Biochemist: A helical phenylalanine lies among leucines and charged residues at this site on our target, a GrpB family protein from an unclassified Acinetobacter. The binder is a nanobody, numbered sequentially rather than by an antibody scheme.

Target: MKFFPASAYQDELKILFNECEKKIIRLLPNARVEHIGSSAIPNAYSKGDLDILVCIPEKEFKKSINLLKKLNFREKSNTLRTNDLCMLEAINSEKDIAFQVITEDSLYLNFLTFRDILISSPHLVDQYNQLKIDCIGFEEDDYRKVKASFIEEILYKNIS

Starting nanobody: QVQLQESGGGLVQAGGSLRLSCAASRSISNFVAINWYRQPPGMQRELVATIEYRGSINYADSVKGRFTISRDRARNTVYLQMNSLKPEDTGVYYCNAIHLLSADDLFLEYWGQGTQVTVSS

Co-folded model of the target and the binder:
Amino acid sequence: MKFFPASAYQDELKILFNECEKKIIRLLPNARVEHIGSSAIPNAYSKGDLDILVCIPEKEFKKSINLLKKLNFREKSNTLRTNDLCMLEAINSEKDIAFQVITEDSLYLNFLTFRDILISSPHLVDQYNQLKIDCIGFEEDDYRKVKASFIEEILYKNIS
Amino acid sequence: QVQLQESGGGLVQAGGSLRLSCAASRSISNFVAINWYRQPPGMQRELVATIEYRGSINYADSVKGRFTISRDRARNTVYLQMNSLKPEDTGVYYCNAIHLLSADDLFLEYWGQGTQVTVSS
Repeated sequence: MKFFPASAYQDELKILFNECEKKIIRLLPNARVEHIGSSAIPNAYSKGDLDILVCIPEKEFKKSINLLKKLNFREKSNTLRTNDLCMLEAINSEKDIAFQVITEDSLYLNFLTFRDILISSPHLVDQYNQLKIDCIGFEEDDYRKVKASFIEEILYKNIS
Repeated sequence: QVQLQESGGGLVQAGGSLRLSCAASRSISNFVAINWYRQPPGMQRELVATIEYRGSINYADSVKGRFTISRDRARNTVYLQMNSLKPEDTGVYYCNAIHLLSADDLFLEYWGQGTQVTVSS
């Protein structure tokens, strides 16, 4: 696993996010569009991927997915897919860009909750960065287990 | 880590009833789905019933009309009411839960230890 400090990627991803946001809003004027994931957290170590939350009304879910595919995106294979969640990935992009298309009032608003907790808690960002450093050389499945434990504990402690 | 603890198994005569419980060590409010599986002797584990986050319920054809899945969010517990039991229902019953944690398709799948159900003729 390889992670980059924020100075290596965050300025570039802010520009890219703003460009994607404009395109999304043109197609979906009522969508809520947010930068999420590690790359949205100040000072976070990240692989440099851009994850974009696209939150839309339940009735518009299928139609909105089809419109977003016109931005040269496709449904990401082998991912959790529900009536409230669809993960899209950019086709042939230099950067890994994903849309996390969710419905309003869905379970998946927790992606914002985790981000916002870390934005407000620099000590937790330091812990998350150290966790990533300690996982250098781990197999992906082992890293994902350690990451899951951290995220679960943060969400449990601050939501429940 | 979330822990799942099944209880309520045992020996019962055909036509009888059992109620299985699956208690979670933490809130089940954020689980995408909670499932009951069973493993008959010498066979592969098979899905029996599912309850999804928004309340949608699905059953295997072999148990429809006889089994009922339900949940108690306040007690962090999911139940499987098994009526009109048949010898074919014999097996180890497992609770399974799916918890999605982050946008990069990071989820945890939890399994209980299982509880034995034996239905005699």

How do they meet?

Structural biologist: The nanobody's CDR3 sets L100 and A103 against that phenylalanine, target F111, while CDR1 and CDR2 touch the surrounding surface. All structures and effects here come from computation, not experiment. Each round mutates the baseline, meaning the best nanobody so far.

Biochemist: What does A103Q/D104L do in CDR3?

Structural biologist: It is predicted to impair binding. A103 sat against target I36, Q100 and F111, and D104 formed a salt bridge with target K147. The variant has no reliable pose, so either crowding or the lost charge could be responsible.

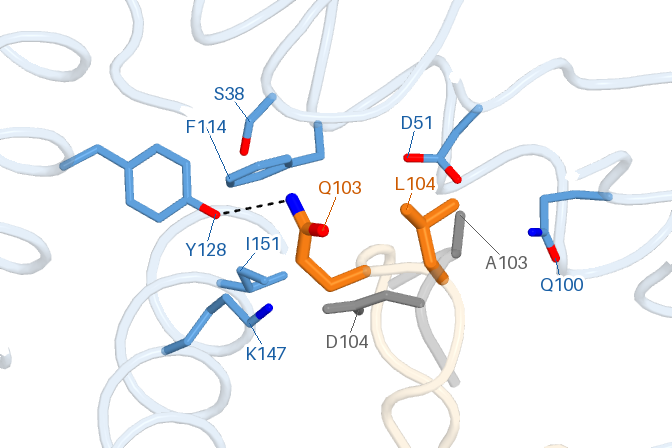
A103Q/D104L near target D51, Q100 and K147, with old side chains gray, new ones orange and target residues blue. Only one of the repeated predictions is pictured each time, with dashes for its possible hydrogen bonds; only those that persist from model to model count as bonds in the text.

Biochemist: And L101Y, in the same loop?

Structural biologist: Predicted affinity decreases. L101 rested on the target helix at A148 and E152. Tyrosine's placement is uncertain, but its hydroxyl may be hard to accommodate there.

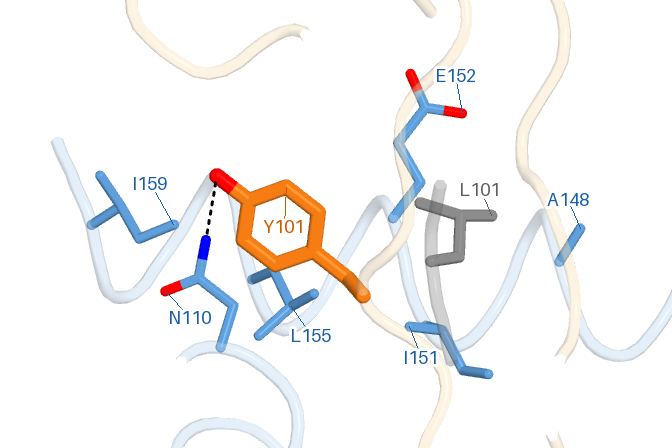
L101Y with target A148, I151, E152 and L155.

Biochemist: What about A103L?

Structural biologist: That variant is predicted to bind more weakly. Alanine fitted against the target while its backbone hydrogen-bonded to target Q100. No dependable pose emerges for leucine, but as both are nonpolar, I suspect size.

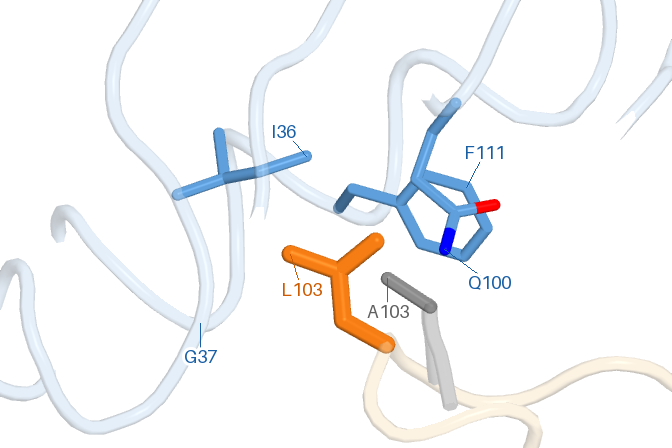
A103L beside target I36, G37, Q100 and F111.

Biochemist: How does N30V/L106V fare, spanning CDR1 and CDR3?

Structural biologist: Its predicted affinity falls. N30 touched target L107, and L106 lay along target R144, K147 and A148. A shorter valine might not reach that helix, but the new contacts are unresolved and either mutation could be the cause.

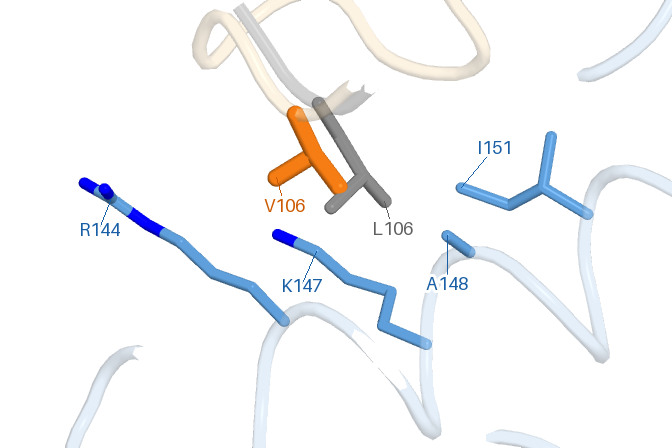
L106V with target R144, K147 and A148.

Biochemist: Suppose we change CDR2 and CDR3 with Y53L/L101E/L106Q?

Structural biologist: Together they are predicted to impair binding. Y53 leaned on target L107, and both leucines met the helix carrying target A148. Glutamate at 101 might repel target E152, though without a trustworthy pose that is conjecture.

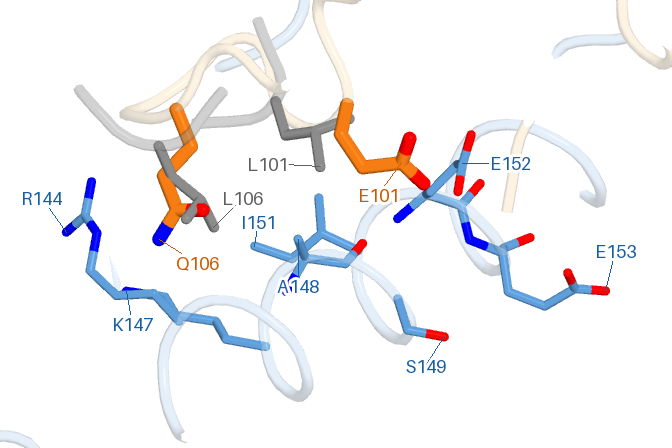
L101E/L106Q laid onto the earlier design's pose, near target R144, A148 and E152.

Biochemist: What comes of L100Y/S102I/L106M, all in CDR3?

Structural biologist: Weaker binding is predicted, so the starting design is still our baseline. L100 nestled among target L80, Y108 and F111, while S102 only grazed target F111 and I151. Larger residues may fit poorly, but this variant cannot be placed with confidence.

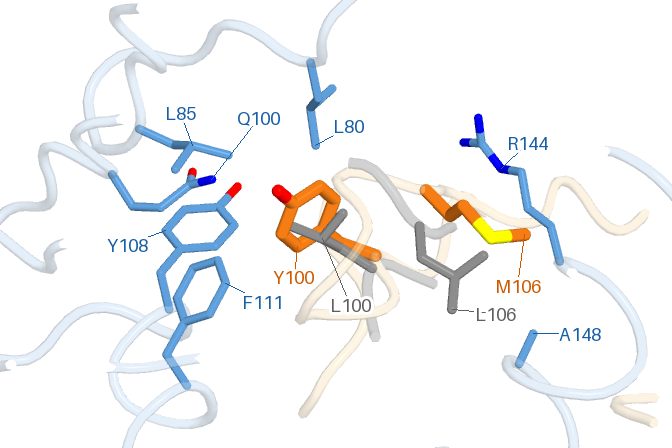
L100Y/L106M with target L80, Y108, F111 and R144.

Biochemist: And N30L/F31L/L106Y?

Structural biologist: This one is predicted to bind more tightly and becomes the baseline. In CDR1, residue 30 moves from target L107 to L155, Y156 and I159, a hydrophobic patch that plausibly suits leucine. Residue 31 hardly meets the target either way, and Y106 now lies against target R144 and K145.

Binder S27 and H99 gain hydrogen bonds to target Y156 and E152 respectively, while binder D105 loses those to target L80 and R144. With so much shifting, no single mutation earns the credit.

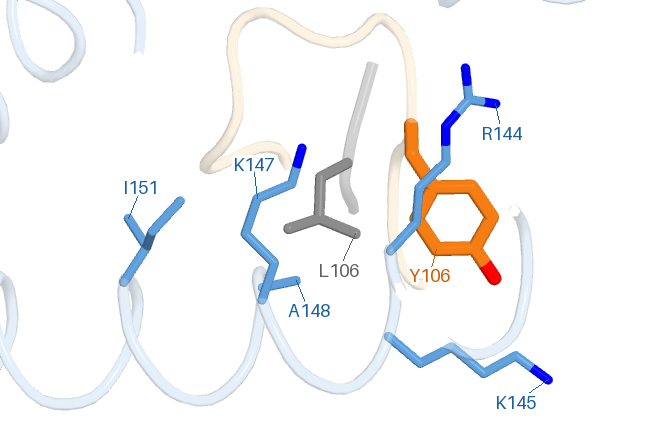
L106Y beside target R144, K145, K147 and A148.

Biochemist: On that baseline, what does S102G do?

Structural biologist: Predicted affinity is about unchanged, and serine stays. Both residues merely brush target F111 and I151, so there seems little to lose. Binder Y106 picks up target A148, while A103 stops packing against target Q100.

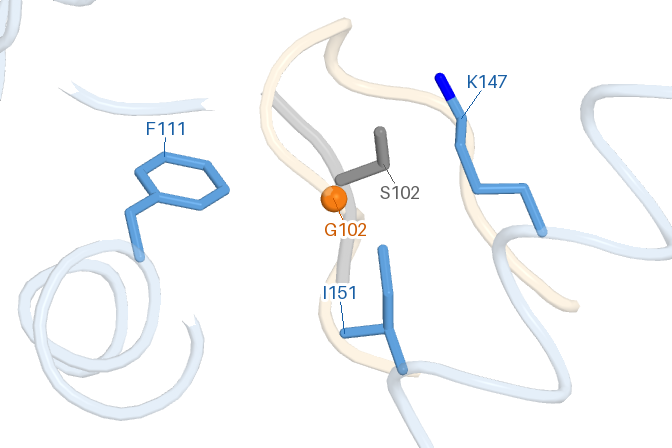
S102G with target F111, K147 and I151.

Biochemist: How about R26D/L101R?

Structural biologist: Predicted affinity decreases sharply. In CDR1, R26 formed a salt bridge with target E153 and lay against Y156, while L101 met target I151 and E152. The variant finds no convincing pose. Aspartate could repel target E153, and arginine brings charge to a partly nonpolar contact, so both are suspects.

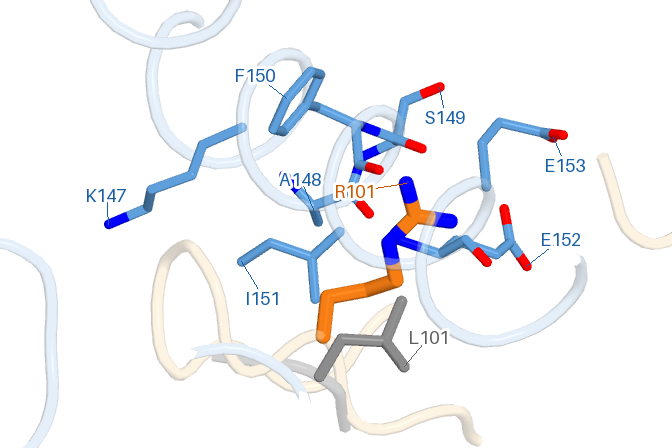
L101R laid onto the earlier design's pose, near target A148, I151 and E152.

Biochemist: What happens with V32I/S102G/A103P?

Structural biologist: It is predicted to bind about as well, and the baseline stands. Residue 32 keeps target Y108 but loses L80, and G102 remains marginal. Proline preserves alanine's contacts, including the backbone hydrogen bond to target Q100, suggesting that a compact ring fits at 103.

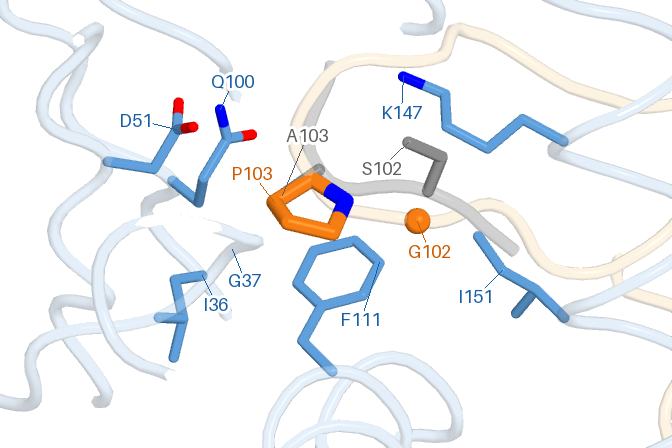
S102G/A103P with target I36, D51, Q100 and F111.

Biochemist: And R26Q/R54Q/S102P, one in each loop?

Structural biologist: That is predicted to bind far more weakly. The glutamines give up salt bridges to target E153 and D84. Residue 54 also trades hydrogen bonds with target T103 and the E104 backbone for one to the target's D105 backbone. P102 gains packing around target F111, F114 and I151, but binder A103 loses its hold on target Q100 and F111. Both lost charges and a displaced loop may contribute.

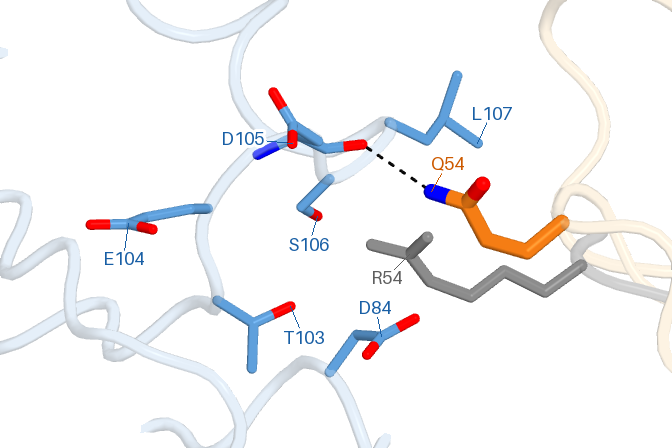
R54Q near target D84, T103, E104 and D105.

Biochemist: What does the round with L101F/D104E show?

Structural biologist: Predicted affinity increases, and both mutations are carried forward. F101 keeps target I151 and E152 and adds A148 and Y156. Binder E104 retains the salt bridge to target K147, although it approaches the like-charged D51, and binder H99 lets go of target E152.

The ring may cover the helix better, but its effect is not isolated. Tyrosine's earlier result could reflect its hydroxyl or the different baseline.

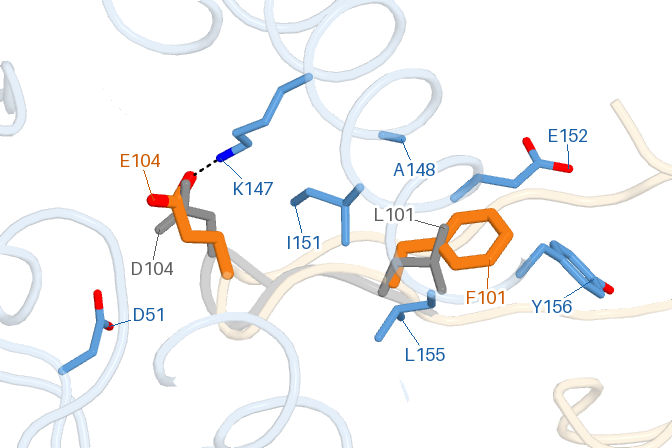
L101F/D104E with target D51, K147, I151, E152 and Y156.

Biochemist: What does S102G do in this setting?

Structural biologist: Here it is predicted to impair binding. Neither residue makes much contact, but A103 loses its hydrogen bond to target Q100 and F101 slips off target E152. New contacts from binder Q1 and H99 apparently do not compensate. Glycine may loosen this version of the loop, even though the previous one tolerated it.

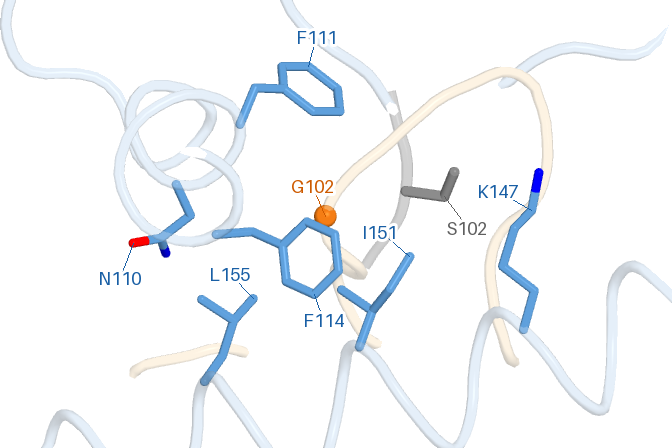
S102G near target F111, F114, K147 and I151.

Biochemist: And L100N?

Structural biologist: The nanobody is predicted to bind more weakly. Leucine reached target L80, Y108 and F111, whereas asparagine keeps only L80, which binder V32 no longer touches. A small polar amide seems a poor partner for those aromatic rings.

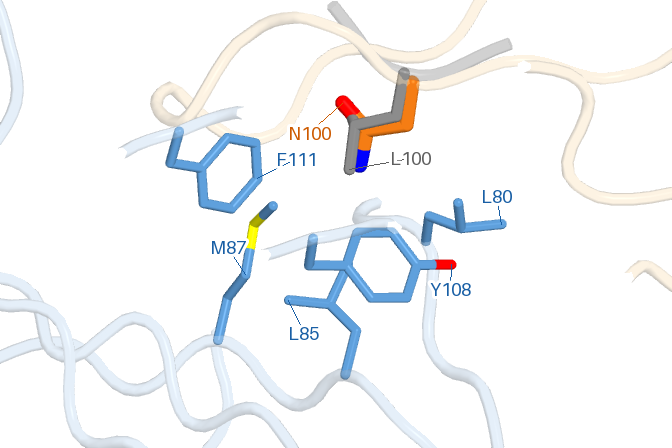
L100N with target L80, Y108 and F111.

Biochemist: How does R26M/R54K turn out?

Structural biologist: A large decrease in affinity is predicted. M26 touches target E152 but gives up E153 and Y156, and binder V2, S27 and L30 also lose contacts on that helix. K54 keeps the salt bridge to target D84 without the hydrogen bonds to target T103 and E104. Arginine's branched tip may offer more than charge, though the two mutations cannot be separated.

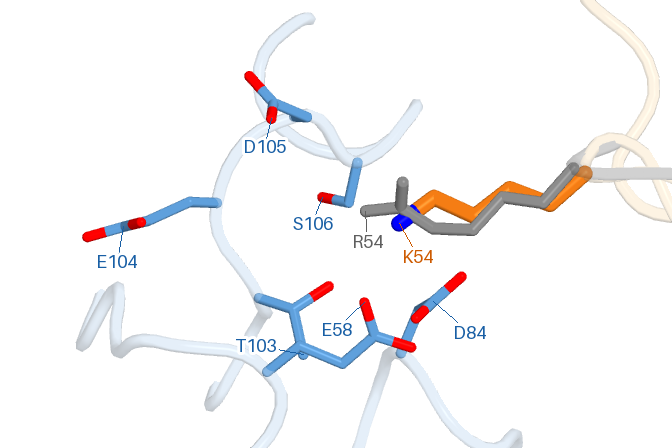
R54K beside target D84, T103 and E104.

Biochemist: What about A103Q by itself?

Structural biologist: It is predicted to impair binding severely. The backbone hydrogen bond to target Q100 and the contact with F111 survive, but packing shifts from target I36 and Q100 to G37. Binder L100 also leaves target L80 for L107. As with leucine, I infer that a long side chain at 103 disturbs the loop's fit.

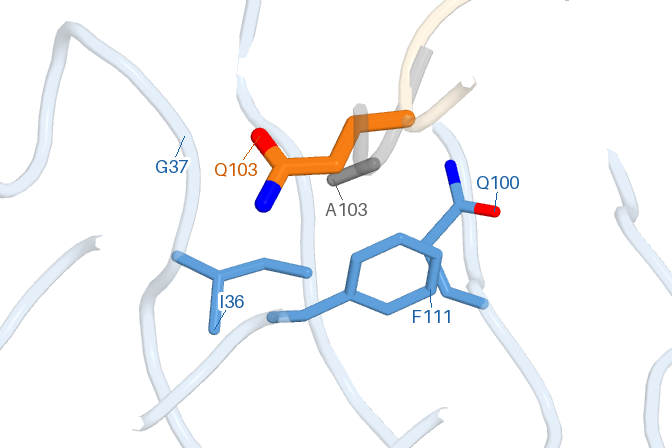
A103Q with target I36, G37, Q100 and F111.

Biochemist: And D105G, in CDR3?

Structural biologist: It is predicted to improve binding and joins the baseline. Aspartate touched target T79 and formed salt bridges with K76 and R144. Glycine instead makes a backbone-to-backbone hydrogen bond with target L80. Binder E104 gains a salt bridge to target K47 and a backbone hydrogen bond to K76, which binder Y106 now touches too, although L108 leaves target A148. Removing the side chain probably lets the loop settle in a way that outweighs the lost charge pairs.

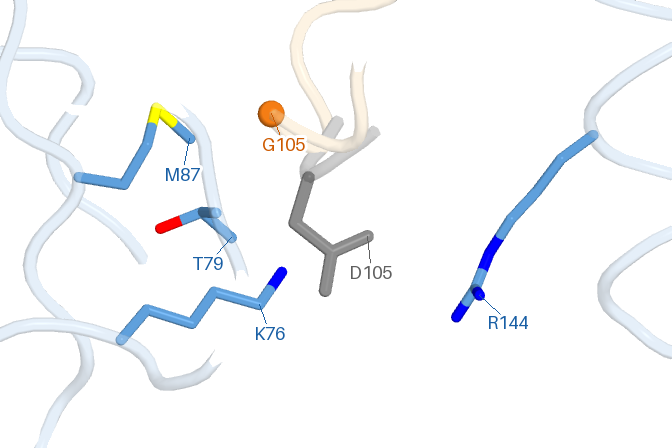
D105G near target K76, T79, M87 and R144.

Biochemist: Which design is best overall?

Structural biologist: The one carrying N30L/F31L/L101F/D104E/D105G/L106Y. It is predicted to bind far more tightly than the start, and its interface is modelled with confidence.

Final nanobody: QVQLQESGGGLVQAGGSLRLSCAASRSISLLVAINWYRQPPGMQRELVATIEYRGSINYADSVKGRFTISRDRARNTVYLQMNSLKPEDTGVYYCNAIHLFSAEGYFLEYWGQGTQVTVSS

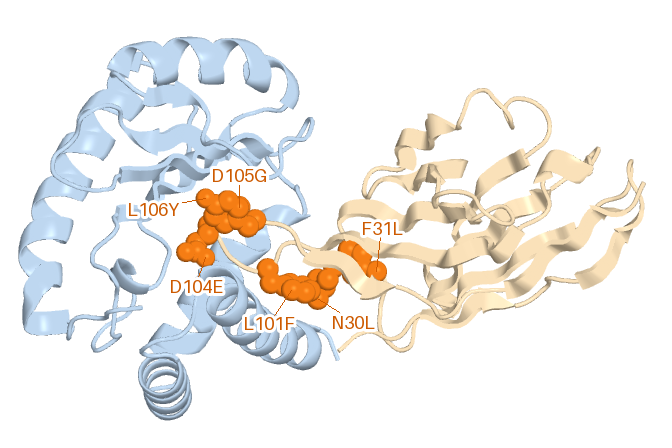
The whole final complex, with the target pale blue, the binder pale orange and side chains that differ from the start as orange spheres.

Biochemist: So what does this target want from a binder?

Structural biologist: The predictions favor a close-fitting CDR3 with a nonpolar center. That means leucine at 100 against target L80, Y108 and F111, and a compact residue such as alanine at 103, its backbone bonded to target Q100. Glycine is preferred to aspartate at 105, where the backbone pairs with target L80. Phenylalanine at 101 and leucine at 30 cover the target helix from I151 to I159, and tyrosine at 106 reaches target K76 and R144, though these three all arrived alongside other mutations.

Around that center, the favored designs match charges: arginines at 26 and 54 facing target E153 and D84, and an acid at 104 facing target K47 and K147. That evidence also comes from combined mutations.

The predictions argue against long side chains at 103, a polar amide at 100, charge or tyrosine at 101, and replacing those arginines. Serine is the safer choice at 102, since a mutation that is neutral on one baseline can lower predicted affinity on another.